Design review: a minibinder for an archaeal GTP-dependent dephospho-CoA kinase

Target, the GTP-dependent dephospho-CoA kinase from Archaea (possibly one domain of it): MKLPEEARQYLKEPLGKLFESTQSGIDYSKKSEFKRLVTVGDVVTAEFLRAGIEPDVAVVDYSIMRASADEDTKKAIENFSASSVRVKNPAGQITEELEEALKAVTPPLKIIIEGEEDLATLPAVLSAPLGSAVIYGQPDQGMVIVEVTEEKKREFEELLELFERE

Starting design, a helical minibinder of 85 residues: QDEEKMRELIRLKESIDRIALKVEKGESDDSSSFRRAAIRILKRVLKIKRRAGKSSSEAVKRFVKELLRELKELFRLIRRAQQQQ

Computed backbone of the complex, before any changes:
Amino acid sequence: MKLPEEARQYLKEPLGKLFESTQSGIDYSKKSEFKRLVTVGDVVTAEFLRAGIEPDVAVVDYSIMRASADEDTKKAIENFSASSVRVKNPAGQITEELEEALKAVTPPLKIIIEGEEDLATLPAVLSAPLGSAVIYGQPDQGMVIVEVTEEKKREFEELLELFERE
Amino acid sequence: QDEEKMRELIRLKESIDRIALKVEKGESDDSSSFRRAAIRILKRVLKIKRRAGKSSSEAVKRFVKELLRELKELFRLIRRAQQQQ
Repeated sequence: MKLPEEARQYLKEPLGKLFESTQSGIDYSKKSEFKRLVTVGDVVTAEFLRAGIEPDVAVVDYSIMRASADEDTKKAIENFSASSVRVKNPAGQITEELEEALKAVTPPLKIIIEGEEDLATLPAVLSAPLGSAVIYGQPDQGMVIVEVTEEKKREFEELLELFERE
Repeated sequence: QDEEKMRELIRLKESIDRIALKVEKGESDDSSSFRRAAIRILKRVLKIKRRAGKSSSEAVKRFVKELLRELKELFRLIRRAQQQQ
């Protein structure tokens, strides 16, 4: 399914609780004891790993695994001992391959995206058990934590209806 | 056909204005309810935009652009209200 270009800007608003510092988001995550922790993006994944918190699912960019400019981020993700699966997800899309990978999780899992991973937050929230958290970076603003509740799943179902099937 | 699209766009603008007013008044619905309503309006505006793109007047296309801008402002307003809880 594809997101219309003019709708992308509406997904740039924080979809959950915004934390302006990495440390405050990490501290909140420790206190909350989420049932499942999903990190979306290379930077947030590495930040949690360096803080000693292993996500149950890490969704990361394939290019970071081959030619990242940030060696500390690359090393943290490479050293994370988890099963890996490679998934194709072109920009502006949520592919069936990505949806199936997020449904069939045996933690810990690294989902390595060929393409763009930023829309993975939507299927990650919809597939996660209630009481889970999905965490992603908000450019220039910080870290966003989406707590998976019934209300949030309903909101994300409405967001998916913006997508066009191909 | 453009008349029907324009009437629907006017109704959607009225809905945007109603939600914005409720948010500004601090009505006690949770922010998730306001976001869901705004997303549904966005969905309908985008549907009209797709139908308009090949056969509709510049007036319809321009009003669609205006509503999309107003929806962006509405999402920002909802976010600010949520952060003040």

The site draws on both ends of the target sequence. Near the N-terminus, a helix carrying Glu6, Ala7, Gln9 and Tyr10 leads into a loop from Glu13 to Gly16 and a strand with Lys17 and Leu18. Near the C-terminus, a helix presents Glu151, Glu155, Glu158 and Glu161 alongside Lys152, Arg154, Leu159 and Leu162, with Glu164 just beyond it.

All structures and outcomes described here are computed by a structural model, and none has been verified by measurement. Each variant is made from the running best and compared with it. At first that is the starting design, which the model cannot place on the target with confidence.

Variant 1. The swap S32I, in the binder's second helix, leaves the ranking about where it was. A small hydroxyl side chain gives way to a branched hydrophobic one, but neither version has a dependable pose, so there are no contacts to compare. The starting design remains the running best.

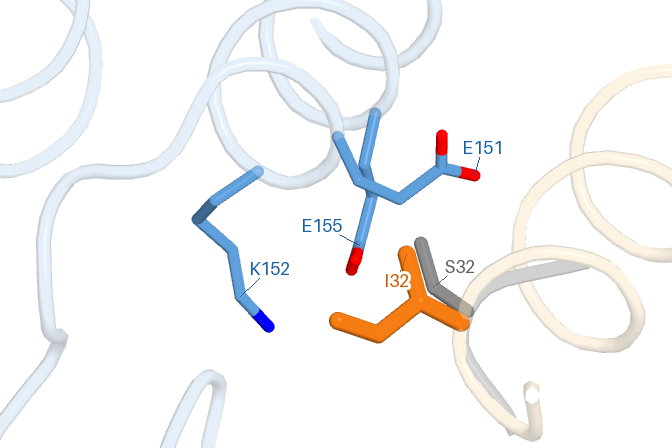
The S32I swap near target Glu151, Lys152 and Glu155, with the old side chain in gray, the new one in orange and target residues in blue. Each close-up shows one of several predicted models, with close polar atoms joined by dashes; some don't hold up in repeat predictions, and the text doesn't count them.

Variant 2. With I39M, also in the second helix, the design ranks worse. Methionine keeps the position hydrophobic while being longer and more flexible than isoleucine. The binder's placement is uncertain with either residue, so no contact explains the drop, and Ile39 stays.

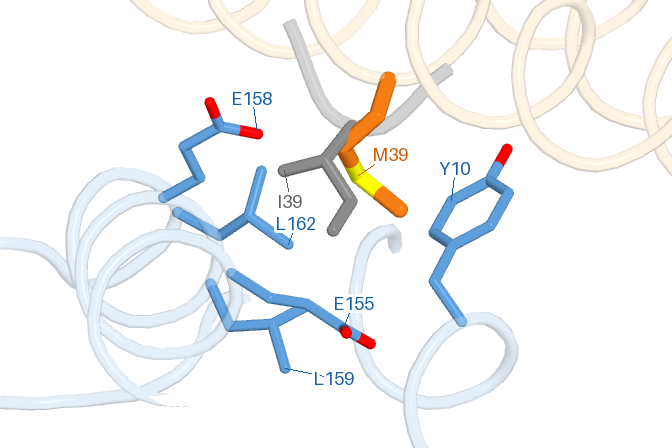
The I39M swap with target Tyr10, Glu155, Glu158, Leu159 and Leu162.

Variant 3. S32N and K43M together are disfavored by the calculation. These second-helix swaps put an amide in place of a hydroxyl and remove a positive charge. Losing that charge could matter against an acidic site, but the pose is still unresolved and the effects of the swaps cannot be separated. Neither is kept.

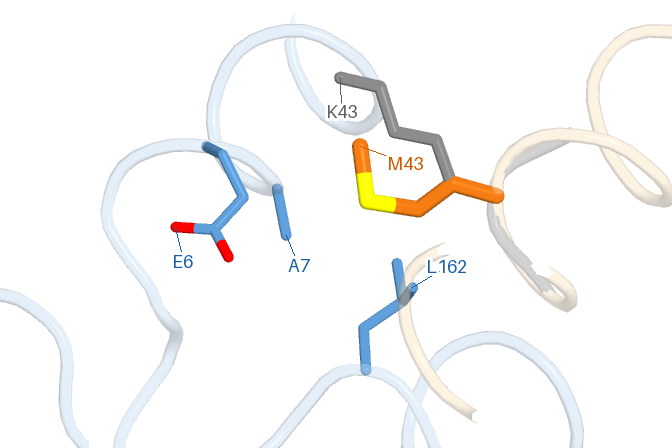
The K43M swap with target Glu6, Ala7 and Leu162, with the old binder laid onto the new pose.

Variant 4. Combining R35Y in the second helix with L68R in the third gives a design that ranks worse. One position trades a positive charge for an aromatic ring, and the other trades a hydrophobic side chain for a positive charge. Again there is no reliable placement from which to assign the loss, and the starting design stands.

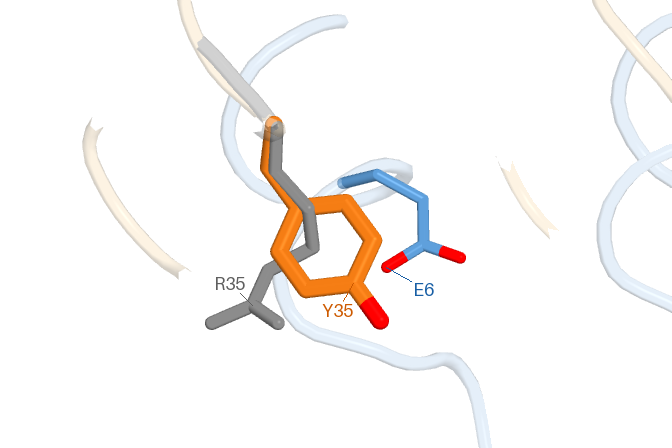
The R35Y swap near target Glu6, with the old binder laid onto the new pose.

Variant 5. When I10R and K43R are made together, the modelled interaction gets stronger. The binder now has a defined position on the target. Arg43, in its second helix, forms salt bridges with target Glu158 and Glu161 and lies against Glu161. Arginine reaches farther than lysine and spreads its charge over a flat group that can engage neighboring carboxylates, which plausibly suits this acidic helix. Arg10, in the binder's first helix, makes no consistent contact with the target, though it could act through the binder's fold or overall charge. Neither swap is tested alone, so the credit belongs to the pair, and both enter the new running best.

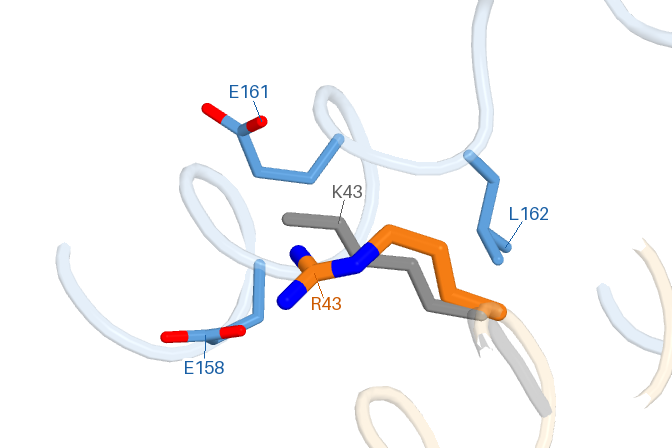
The K43R swap with target Glu158, Glu161 and Leu162.

Variant 6. L68F and R76S, both in the third helix, make little difference to the ranking. Phe68 keeps the backbone hydrogen bond that Leu68 makes to target Tyr10 and adds packing against Glu6, while binder Leu46 loses its own contact with Glu6. Arg76 only grazes target Glu13, and the shorter Ser76 makes no lasting contact. The small gains and losses may simply cancel. The running best is unchanged.

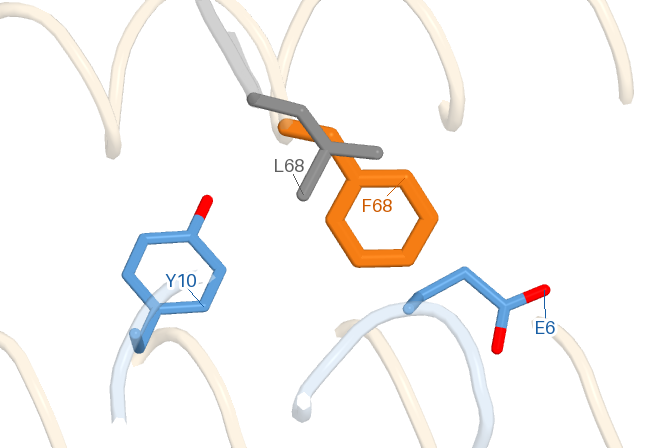
The L68F swap with target Glu6 and Tyr10.

Variant 7. L68M on its own also ranks about level with the running best. Met68 preserves the backbone hydrogen bond to target Tyr10, and its flexible side chain settles against Glu6 and Tyr10. The position seems to accept different hydrophobic shapes without rewarding the extra packing, so Leu68 is retained.

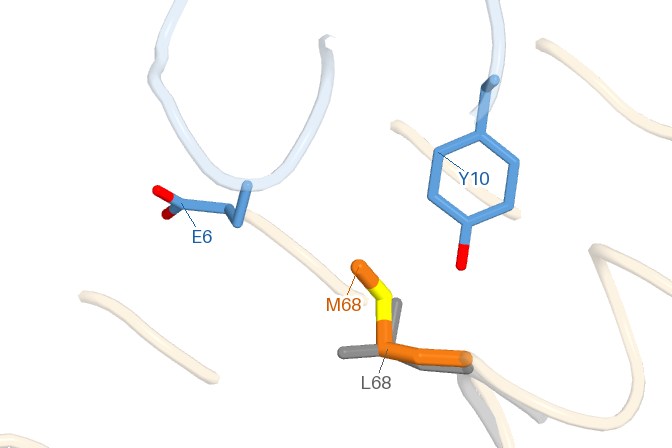
The L68M swap with target Glu6 and Tyr10.

Variant 8. The calculation shows no clear preference for or against I39L. In the second helix, Ile39 rests against target Glu158, Leu159 and Leu162, where the leucines offer a greasy patch among the charges. Leu39, the same size but differently branched, keeps Glu158 and Leu159 and lets go of Leu162. That much coverage appears sufficient, but it brings no gain and the swap is not adopted.

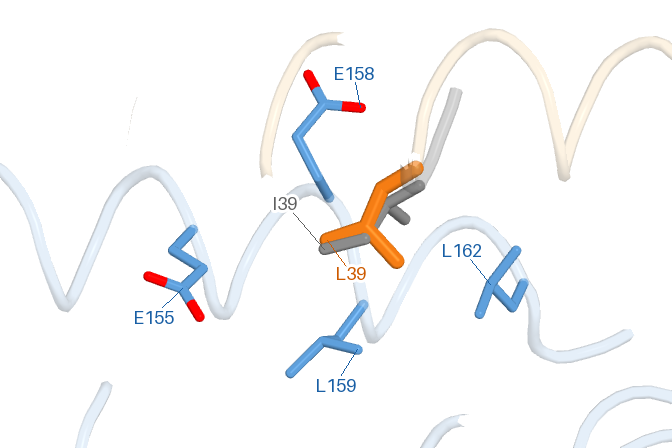
The I39L swap with target Glu155, Glu158, Leu159 and Leu162.

Variant 9. The design carrying Q82E, near the end of the third helix, is expected to be a stronger binder. Neither Gln82 nor Glu82 touches the target consistently. What changes is that binder Arg79, about one turn away, gains a hydrogen bond to the backbone of target Gly16. The new negative charge might steady that arginine or the end of the helix, but the contacts do not establish a cause. Glu82 is carried into the new running best.

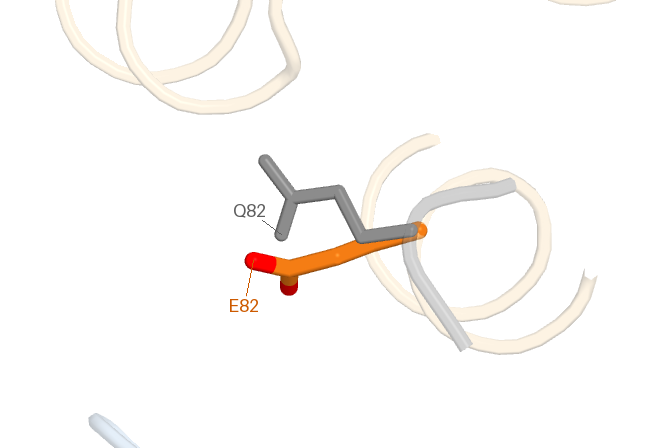
The Q82E swap, with no target residue close enough to be drawn.

Variant 10. With R36M and R50K in the second helix, the modelled interaction gets weaker. Arg36 lies against target Arg154, Glu155 and Glu158. Methionine removes the like-charge pairing with Arg154 but also loses Glu158. Lys50 keeps the salt bridge to target Glu164 without the packing that Arg50 supplies. Elsewhere, binder Arg43 comes away from target Leu162, and binder Leu46 from target Ala7. The helix seems to sit less snugly, although neither swap can be singled out. Both arginines stay.

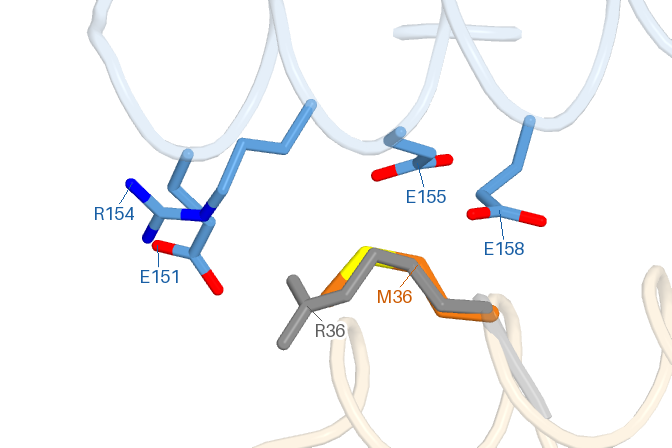
The R36M swap with target Glu151, Arg154, Glu155 and Glu158.

Variant 11. The single swap R40Y ranks far worse. Arg40, in the second helix, packs against target Glu158 and forms a salt bridge with it. With tyrosine there, the model can no longer place the binder confidently. A neutral, bulky ring cannot replace the charge pairing and may fit poorly too, which suggests that Arg40 is an anchor. The swap is discarded.

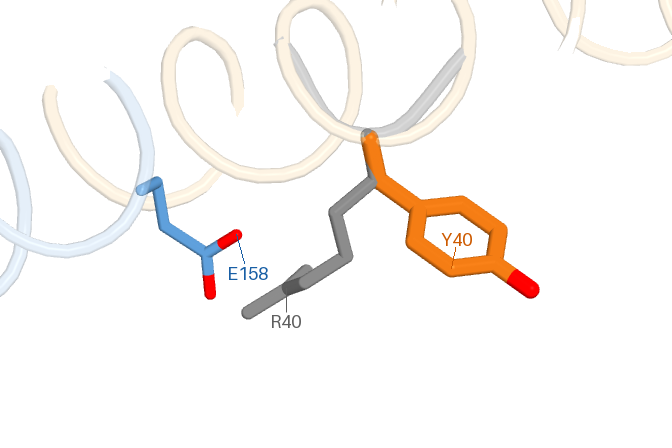
The R40Y swap near target Glu158, with the variant laid onto the earlier design's pose.

Variant 12. L68R paired with R79S, both in the third helix, is strongly disfavored by the calculation. In the running best, Leu68 makes its backbone hydrogen bond to target Tyr10, while Arg79 lies against Pro14 and bonds to the backbone of Gly16. The variant has no dependable pose. Either swap, or their combination, could be responsible on this evidence, and the running best does not change.

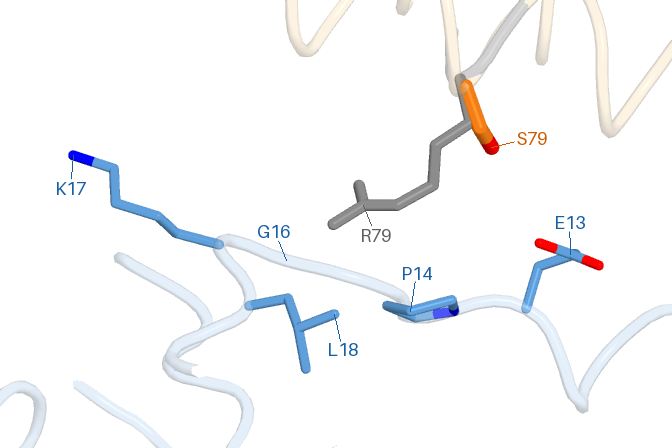
The R79S swap with target Glu13, Pro14, Gly16, Lys17 and Leu18, with the variant laid onto the earlier design's pose.

Variant 13. R35Q, in the second helix, is expected to give a weaker binder. Arg35 forms a salt bridge with target Glu155 while sitting close to the like charge of Lys152. Glutamine relieves that repulsion and still packs against Glu155, but gives up the bridge. Binder Ser32 picks up contacts with target Glu151 and Glu155, and Arg79 with Glu13. However, Arg43 loses Leu162, Leu46 loses Ala7, and Arg79 loses its bond to Gly16. The salt bridge is apparently worth more than the repulsion costs, and Arg35 is kept.

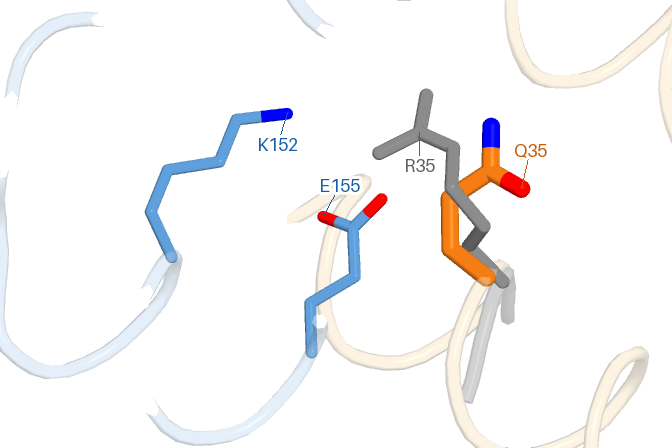
The R35Q swap with target Lys152 and Glu155.

Variant 14. Made alone, R79S ranks far better. The long Arg79 side chain, which lies on target Pro14 and reaches the Gly16 backbone, gives way to a serine that hydrogen-bonds to the backbone of Pro14. Binder Gln83 now bonds to the Gly16 backbone, Glu82 forms a salt bridge with target Lys152, and Ser32 gains a hydrogen bond to target Glu155. A small polar residue probably lets the third helix settle closer to the target's loop. This variant becomes the running best.

The result also points to L68R as the damaging swap in variant 12, the only difference between the two variants. Since phenylalanine and methionine are tolerated at position 68, a positive charge in that hydrophobic position is the likely problem.

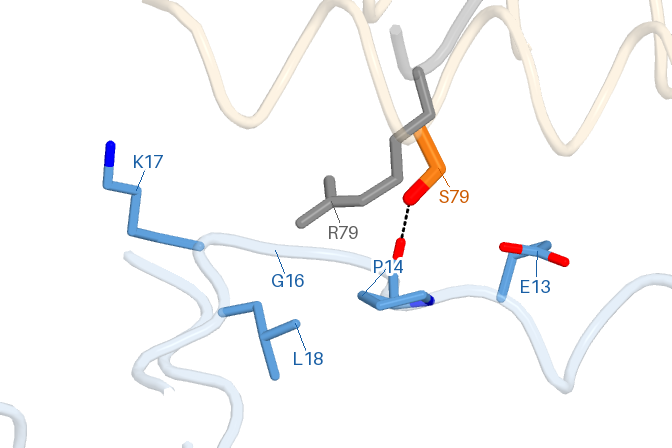
The R79S swap with target Glu13, Pro14, Gly16, Lys17 and Leu18.

Variant 15. S32I and K49H, both in the second helix, make the modelled interaction weaker. Ser32 packs against target Glu151 and hydrogen-bonds to its backbone and to Glu155, whereas Ile32 has no hydroxyl and makes no stable contact. His49 packs against target Glu6, which Lys49 only brushes. The interface also shifts. Binder Ser33 gains a hydrogen bond to Glu151, and Arg36 gains salt bridges to Glu151 and Glu158, but Ile39 loses Leu162, Ser79 loses Pro14, and Glu82 loses Lys152. Removing the serine is a plausible cause, yet the swaps are not separated here, and S32I made no difference in variant 1, before there was a settled pose. Neither is kept.

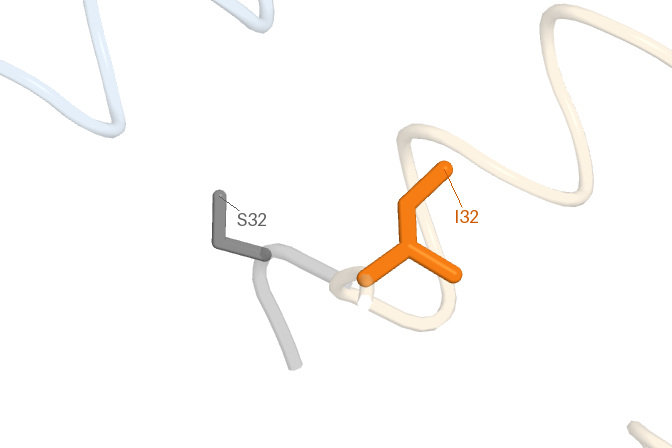
The S32I swap, with the old binder laid onto the new pose and no target residue close enough to be drawn.

The best design overall is variant 14, which carries I10R, K43R, Q82E and R79S. It ranks far better than the starting design, and its predicted interface is confident.

Final sequence: QDEEKMRELRRLKESIDRIALKVEKGESDDSSSFRRAAIRILRRVLKIKRRAGKSSSEAVKRFVKELLRELKELFRLISRAEQQQ

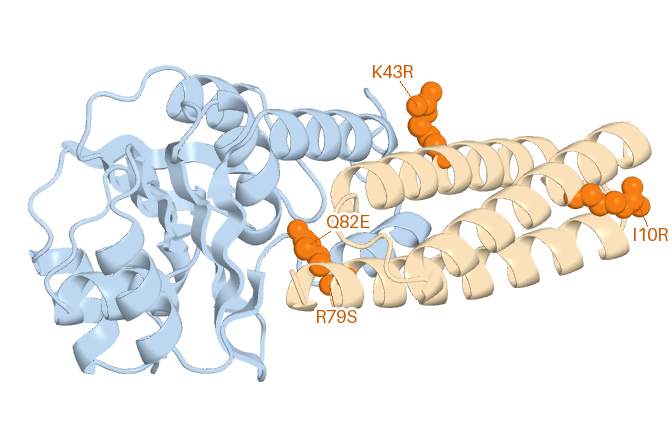
The whole final complex, with the target in pale blue, the binder in pale orange and the side chains that differ from the start as orange spheres.

Against this target, the predictions favor a binder helix that lays arginines along the acidic C-terminal stretch. Binder Arg35 pairs with target Glu155, Arg40 and Arg43 with Glu158, and Arg50 with Glu164, while Arg36 packs alongside. Arg40 and Arg35 have the clearest support from single swaps. Between the charges, the model favors isoleucine or leucine at position 39, facing target Leu159. Binder Leu42 covers target Tyr10 and Leu162, and Phe75 also rests on Tyr10, though neither is varied here.

Along the target's N-terminal loop and strand, the predictions favor polar groups that can reach the backbone: a small serine at 79 for Pro14, and Gln83 for Gly16 and Leu18. Glutamate at 82 complements target Lys152, and serine at 32 suits Glu151 and Glu155. Position 68 does best left hydrophobic. The calculation disfavors arginine at 68, the bulk of arginine at 79, and the neutral replacements tried for Arg35 and Arg40, even where a replacement relieves a nearby like charge.